Client: This site on holo-[acyl-carrier-protein] synthase mixes aliphatic and aromatic side chains with many arginines and some acidic residues. How does a nanobody cover the greasy parts while satisfying the charges?

The target sequence: MILGIGIDVIEIARVENALARWRRLRERLYTAAELEYCAGRGRPGASLAARFAAKEAARKALSPVMPGVVPWREIEVVMDRGRPQIALRGRAARLARGCGVESLPVSLTHSREYACAVVLVLGKKNGNTVREGGGSDETRPGR

The starting nanobody: QVQLVESGGGLVQPGRSLRLSCAASGYIHSLILMAWYRQAPGKQRELVASIYDDGDANYADSVKGRFTISRDNGKNTVYLQMNSLKPEDTAVYYCNVAFSNYWGQGTQVTVSS

The predicted pose of the binder on its target:
């Protein structure tokens, strides 16, 4: 089922200007694989802006089911047979799995001036055990 | 489309302290990085301090040890605590965010006897 949806639109120039001004920003926002892939595109800045929009859209889409802020590099846009996909990494992947998240379909695009992304969160609701005459629902293991 | 409002400036004697605030509002992408800049008369605007959304902060050498940048992510607000102020800190102080090309009016800080 759809657990969440997110969309983001950003001016490509804003991303390009920020990345030029703040050199450490690249490595804080993107994985090495994302940076390498985008560097090979005809418009590297547009490709980076689309991935930023995808990460923003993913954060918005996850927010109904997953508490806390998801680190930028733990939302990775990967290419599979020429198609973008969202791979959650590290703690974000573990938390999302615990919340019933199964996949994050993504579509991303850009025009001359703007980059846009849409992300769905697919999965099942994090189920509660319905108590009928016998059991108690225990707290989740660990924090 | 982002709106940045700086405040907290004033006239102070050398050695005193001020705390600047900047609130970000309007249409904002996530505030991964917020920063303080300053511009003295006849000089170019220079970076003073920056802070990432996880609290990782960096400072210009001229202010390191005297100034502290902090942020309140719940209020989209960045602060600059300025201790041990010197006449050379006299400037208009501006905040900005990573994805903004717009500047506010800034806040004047004057350090003079």
């Amino acid at each position: 089922m759809i657990l969440g949806i997110g969309i983001d639109v950003i001016e490509i120039a804003r991303v390009e200007n920020a990345l030029a001004r703040w050199r450490r920003l690249r490595e804080r926002l993107y994985t090495a694989a994302e940076l390498e892939y985008c560097a090979g595109r005809g418009r590297p800045g547009a490709s980076l802006a689309a991935r930023f929009a995808a990460k923003e859209a993913a954060r918005k889409a996850l927010s109904p089911v997953m508490p806390g802020v998801v680190p930028w590099r733990e939302i990775e846009v990967v290419m599979d047979r020429g198609r973008p996909q969202i791979a959650l990494r590290g703690r974000a992947a573990r938390l999302a799995r615990g919340c019933g998240v199964e996949s994050l379909p993504v579509s991303l695009t850009h025009s001359r001036e703007y980059a846009c992304a849409v992300v769905l969160v697919l999965g099942k609701k994090n189920g509660n055990t319905v108590r009928e005459g016998g059991g108690s629902d225990e707290t989740r293991p660990g924090r | 489309q982002v709106q940045l409002v700086e405040s907290g400036g004033g006239l102070v004697q050398p050695g005193r302290s001020l705390r600047l605030s900047c609130a970000a509002s309007g249409y904002i992408h996530s505030l991964i990085l917020m920063a303080w800049y300053r511009q003295a008369p006849g000089k170019q605007r220079e970076l003073v301090a920056s802070i990432y959304d996880d609290g990782d902060a960096n400072y210009a050498d001229s202010v390191k040890g005297r100034f502290t940048i902090s942020r309140d992510n719940g209020k989209n607000t960045v602060y600059l605590q300025m201790n041990s102020l010197k006449p050379e800190d006299t400037a208009v102080y501006y905040c900005n965010v990573a994805f903004s090309n717009y500047w506010g009016q800034g806040t004047q800080v004057t350090v003079s006897s």

Consultant: We can follow that design by design, comparing each with its parent, the best design up to that point. All structures and outcomes here are predictions, with no measured affinities behind them. Numbering runs sequentially along each chain and follows no antibody scheme.

Client: What does D53N in CDR2 do?

Consultant: Predicted affinity falls sharply. The binder's Asp53 only grazes target Arg59 and Trp72, while Asn53 brushes Val69. The pose shifts, and binder Ala35 and Tyr37 lose contact with target Trp22. The negative charge may help orient the loop near this basic surface. The starting design remains the parent.

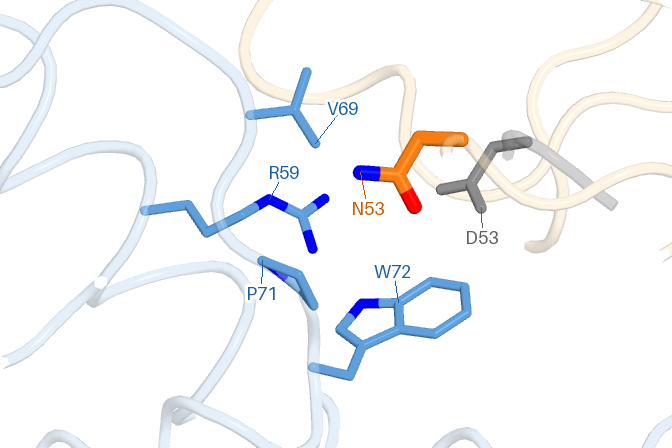
D53N with target Arg59, Val69, Pro71 and Trp72, showing the old side chain in gray, the new in orange and target residues in blue. These views use one predicted model apiece and draw its polar contacts as dashes; some don't hold up in repeat predictions, and the text doesn't count them.

Client: And I32L in CDR1 together with Y52W in CDR2?

Consultant: That design ranks lower. Binder Ile32 rests against target Leu25, Leu29 and Trp72, and leucine loses the Trp72 contact. At position 52, tyrosine lies against target Arg28, while tryptophan also reaches Arg24 and Leu25. This pair alone cannot tell us which replacement is responsible.

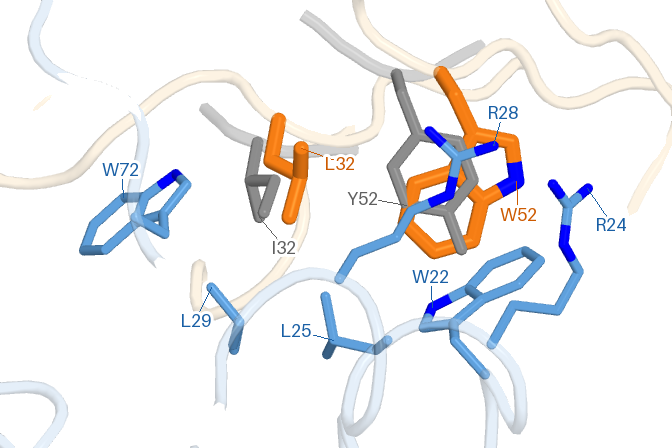
I32L and Y52W with target Arg24, Leu25, Arg28, Leu29 and Trp72.

Client: What about D53T?

Consultant: It is predicted to be strongly deleterious. Like asparagine, threonine trades faint contact with target Arg59 and Trp72 for faint contact with Val69. Both uncharged replacements fare badly, suggesting that the carboxylate matters, although the direct contacts explain little.

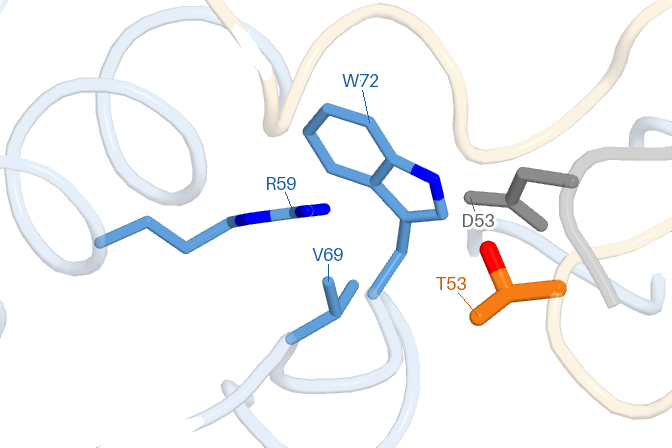
D53T beside target Arg59, Val69 and Trp72.

Client: How does I32L fare alone?

Consultant: It is predicted to bind more weakly. Here leucine meets the same target residues as isoleucine: Leu25, Leu29 and Trp72. The contacts therefore leave the loss unexplained, but isoleucine's branch close to the backbone may fit this patch better or steady the loop.

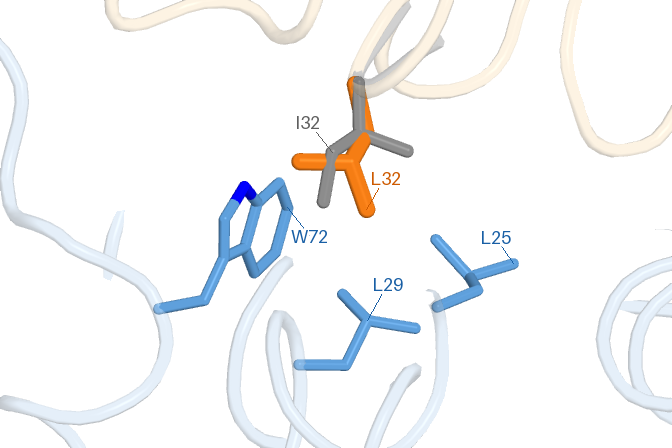
I32L with target Leu25, Leu29 and Trp72.

Client: What happens with F99M in CDR3?

Consultant: Predicted affinity is about unchanged. Binder Phe99 sits among target Ile10, Arg14, Val15, Ala18 and Phe52, and methionine retains Val15, Ala18 and Phe52. A flexible hydrophobic chain apparently can stand in for the ring, but the replacement is not carried forward.

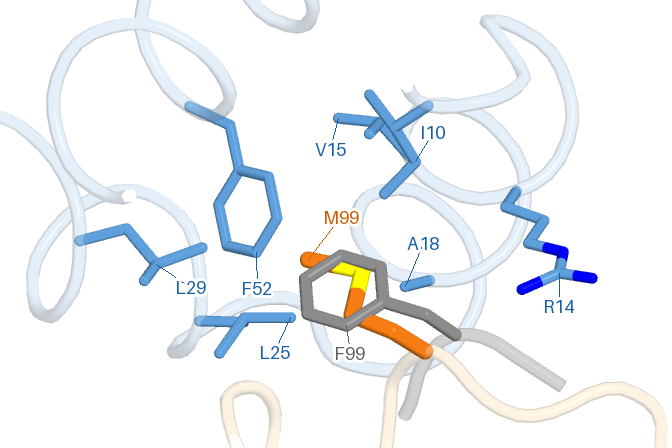
F99M with target Ile10, Arg14, Val15, Ala18 and Phe52.

Client: And Y27P with I32D, both in CDR1?

Consultant: The design ranks far lower. In the parent, Tyr27 hydrogen-bonds to the backbone of target Val9, and Ile32 covers the patch around target Leu29. The new complex cannot be modelled reliably, so its contacts are unknown. Proline may distort the loop, aspartate may resist burial among hydrophobic groups, or both.

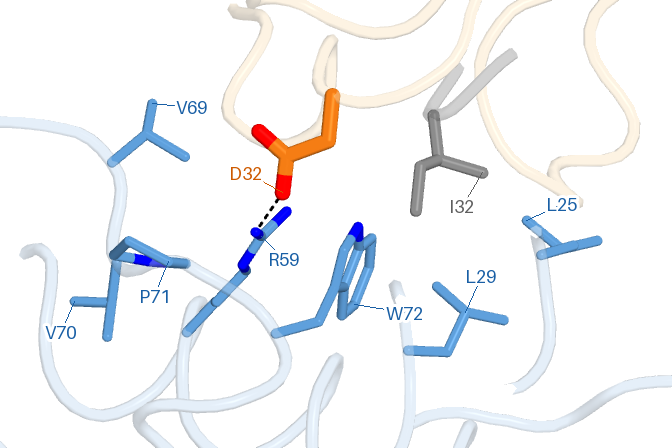
I32D with target residues including Leu25, Leu29, Arg59 and Trp72.

Client: What does F99D give?

Consultant: Predicted affinity falls. Aspartate forms a salt bridge with target Arg14 but gives up the ring's contacts with Ile10, Val15, Ala18 and Phe52. Since methionine is tolerated, nonpolar coverage seems worth more here than an ion pair.

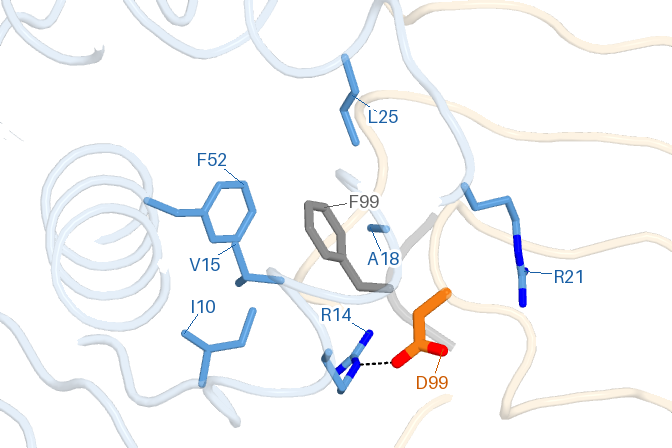
F99D with target Ile10, Arg14, Val15, Ala18, Arg21 and Phe52.

Client: How about S30M in CDR1?

Consultant: It is predicted to be neutral. Serine and methionine both lie against target Trp72, and Met30 makes a backbone hydrogen bond to target Glu56. That bond does not use the side chain, and the extra bulk brings no evident benefit.

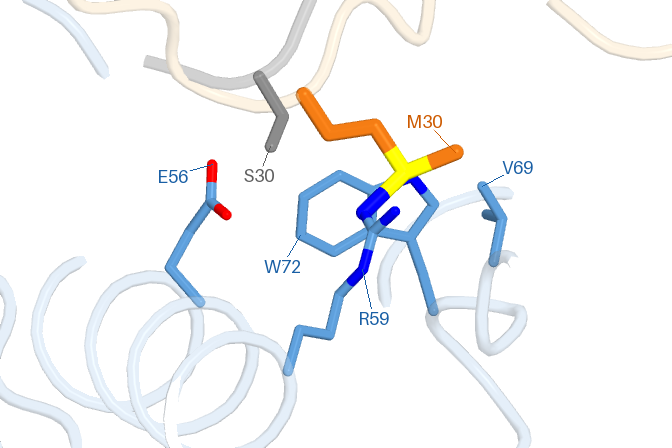
S30M near target Glu56, Arg59, Val69 and Trp72.

Client: And S30R?

Consultant: It ranks about level with the parent. Arginine leaves target Trp72 to form a salt bridge with Asp8, hydrogen-bond to the Val9 backbone and touch Ile10 and Phe52. The cost of desolvating and ordering a long charged chain may cancel those gains. The parent keeps serine.

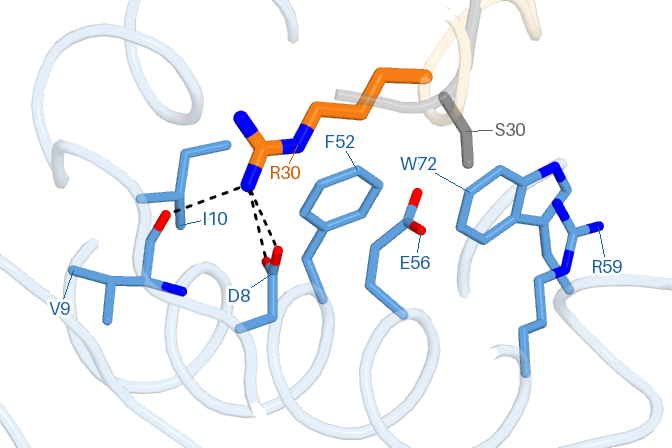
S30R with target Asp8, Val9, Ile10, Phe52 and Trp72.

Client: What does Y52E do?

Consultant: It is predicted to be deleterious. Glutamate keeps tyrosine's contact with target Arg28 and adds a salt bridge to it. Binder Asp53 also pairs with that arginine, but binder Asp56 loses its own bridge there. CDR2 is already acidic, so another carboxylate may mostly compete for the same partner.

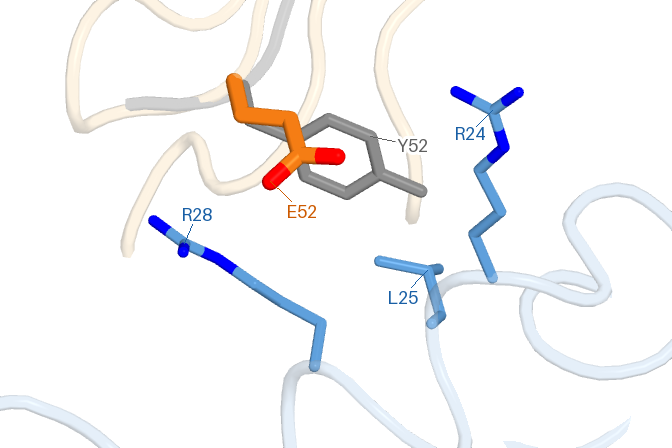
Y52E with target Arg24, Leu25 and Arg28.

Client: And Y52V?

Consultant: That design is predicted to bind much more weakly. Valine hardly reaches target Arg28, and the bridge from binder Asp56 to that arginine again disappears. A plausible reading is that the tyrosine ring holds Arg28 where the loop's aspartates can engage it.

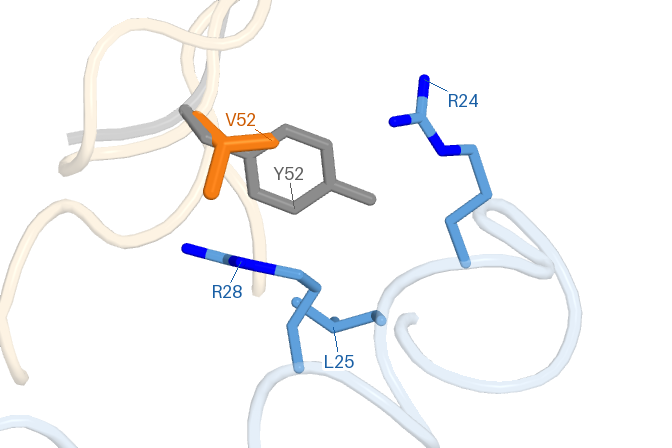
Y52V beside target Arg24, Leu25 and Arg28.

Client: What about S100D in CDR3?

Consultant: Predicted affinity rises, and this design becomes the parent. Serine only skims target Arg21, whereas aspartate forms a salt bridge with Arg14, although binder Tyr37 loses contact with target Trp22. Unlike F99D, this replacement reaches Arg14 without sacrificing a hydrophobic side chain, which probably explains the difference.

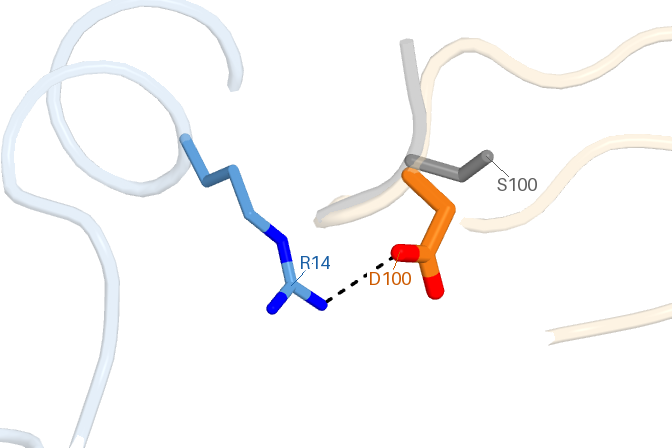
S100D with target Arg14.

Client: On that parent, how does I32S fare?

Consultant: It ranks far lower. Serine makes no persistent contact with the target, leaving isoleucine's partners Leu25, Leu29 and Trp72 behind. Hydrogen bonds from binder His29 to the target Val9 backbone and from binder Asp53 to target Trp72 also vanish. Isoleucine may thus anchor the surrounding loops as well.

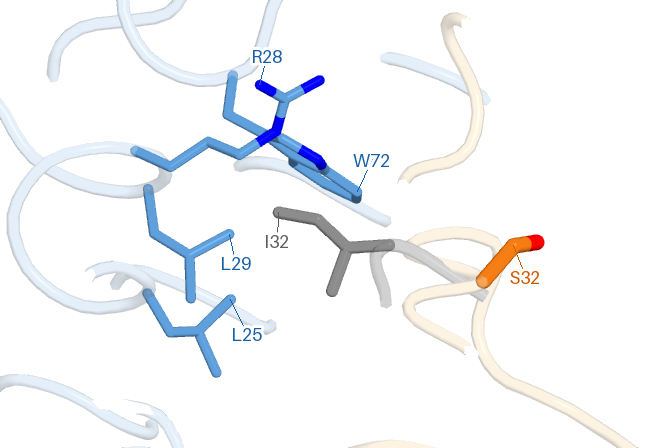
I32S with target Leu25, Arg28, Leu29 and Trp72.

Client: And H29N in CDR1 with D54N in CDR2?

Consultant: Predicted affinity falls steeply. Binder His29 hydrogen-bonds to target Asp8 and the Val9 backbone while nestling against Ile10, Phe52 and Glu56. Asparagine there makes only glancing contact with Glu56, Arg59 and Trp72. At position 54, a salt bridge to target Arg28 becomes a hydrogen bond. The contact loss is broader at position 29, but the two effects cannot be separated.

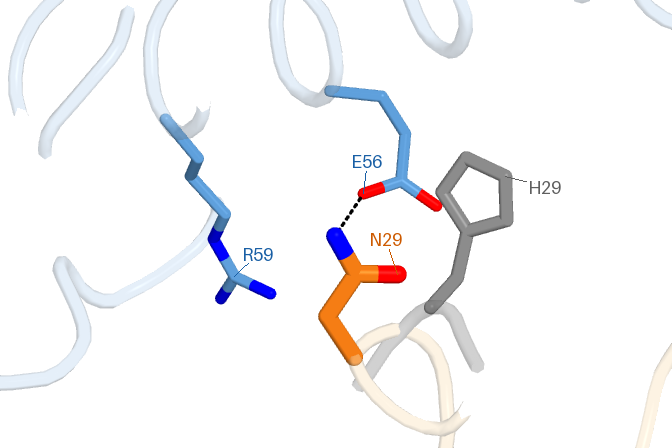
H29N near target Glu56 and Arg59, with the old binder superimposed on the new pose.

Client: What happens with L33I in CDR1 plus F99L in CDR3?

Consultant: The pair is predicted to be beneficial and joins S100D in the parent. Binder Ile33 keeps leucine's contact with target Trp22 and adds Leu25. Binder Leu99 retains target Ala18 and Phe52 but loses Ile10, Val15 and a backbone hydrogen bond to Arg14. Meanwhile binder Ile32 moves from target Leu25 to Phe52, and binder Asn101 gains a hydrogen bond to target Arg21. The hydrophobic side chains may settle together more comfortably, though neither replacement can take the credit alone.

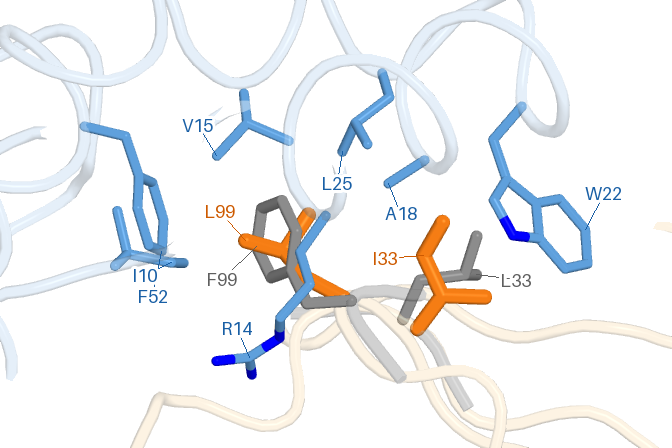
L33I and F99L with target Ile10, Arg14, Val15, Ala18, Trp22, Leu25 and Phe52.

Client: And N58D in CDR2?

Consultant: It is predicted to be neutral, so asparagine stays. A hydrogen bond to target Arg24 becomes a salt bridge. Binder Asp56 already pairs with that arginine, which may leave little for another charge to add.

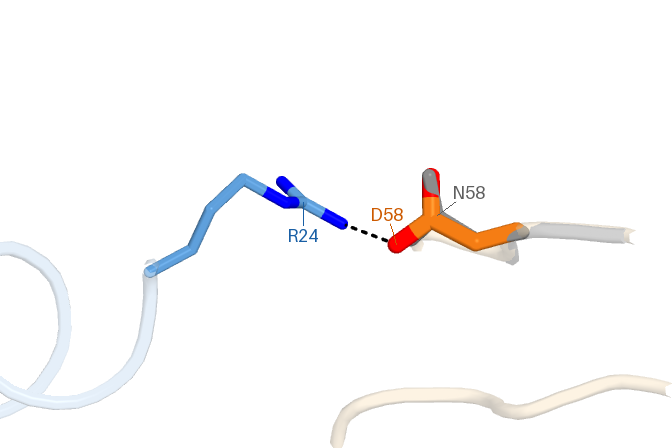
N58D with target Arg24.

Client: Which design is best overall?

Consultant: The one carrying L33I, F99L and S100D. It ranks far higher than the starting nanobody, and its interface is modelled with confidence.

Its sequence: QVQLVESGGGLVQPGRSLRLSCAASGYIHSLIIMAWYRQAPGKQRELVASIYDDGDANYADSVKGRFTISRDNGKNTVYLQMNSLKPEDTAVYYCNVALDNYWGQGTQVTVSS

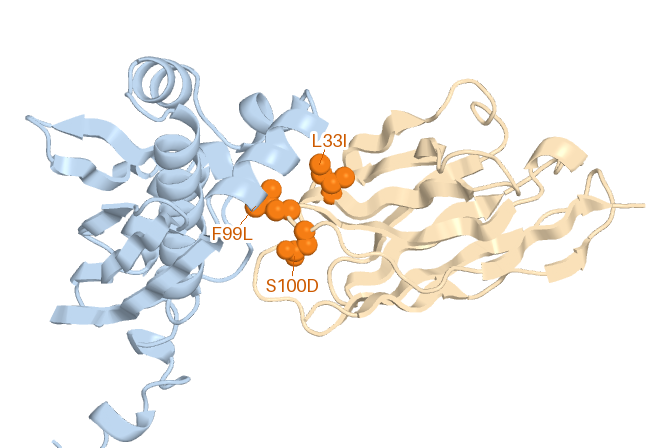
The whole final complex, with the target pale blue, the binder pale orange and the side chains from L33I, F99L and S100D as orange spheres.

Client: So what does this target want from a binder?

Consultant: The predictions favor a well-fitted hydrophobic center with acidic residues placed around it. Binder position 32 prefers isoleucine, against target Leu29, Phe52 and Trp72, and even leucine ranks lower. Ile33 and Leu99 are favored as a pair, covering target Trp22, Leu25, Ala18 and Phe52. Position 99 appears to need a nonpolar side chain, though not necessarily a ring.

Around that center, the favored binder sets Tyr52 against target Arg28, with Asp54 and Asp56 bridging to the same arginine, and pairs Asp100 with target Arg14. It keeps Asp53 despite that residue's sparse contacts. It also keeps His29 against the target strand at Asp8 and Val9, although the evidence for His29 and Asp54 comes from a joint replacement.

The predictions argue against polar residues at binder position 32, aspartate at 99, valine or glutamate at 52, and removing the charge at 53. Positions 30 and 58 tolerate the replacements tried without benefiting. A new salt bridge seems most useful when it reaches an arginine that lacks an acidic partner and leaves the hydrophobic center in place.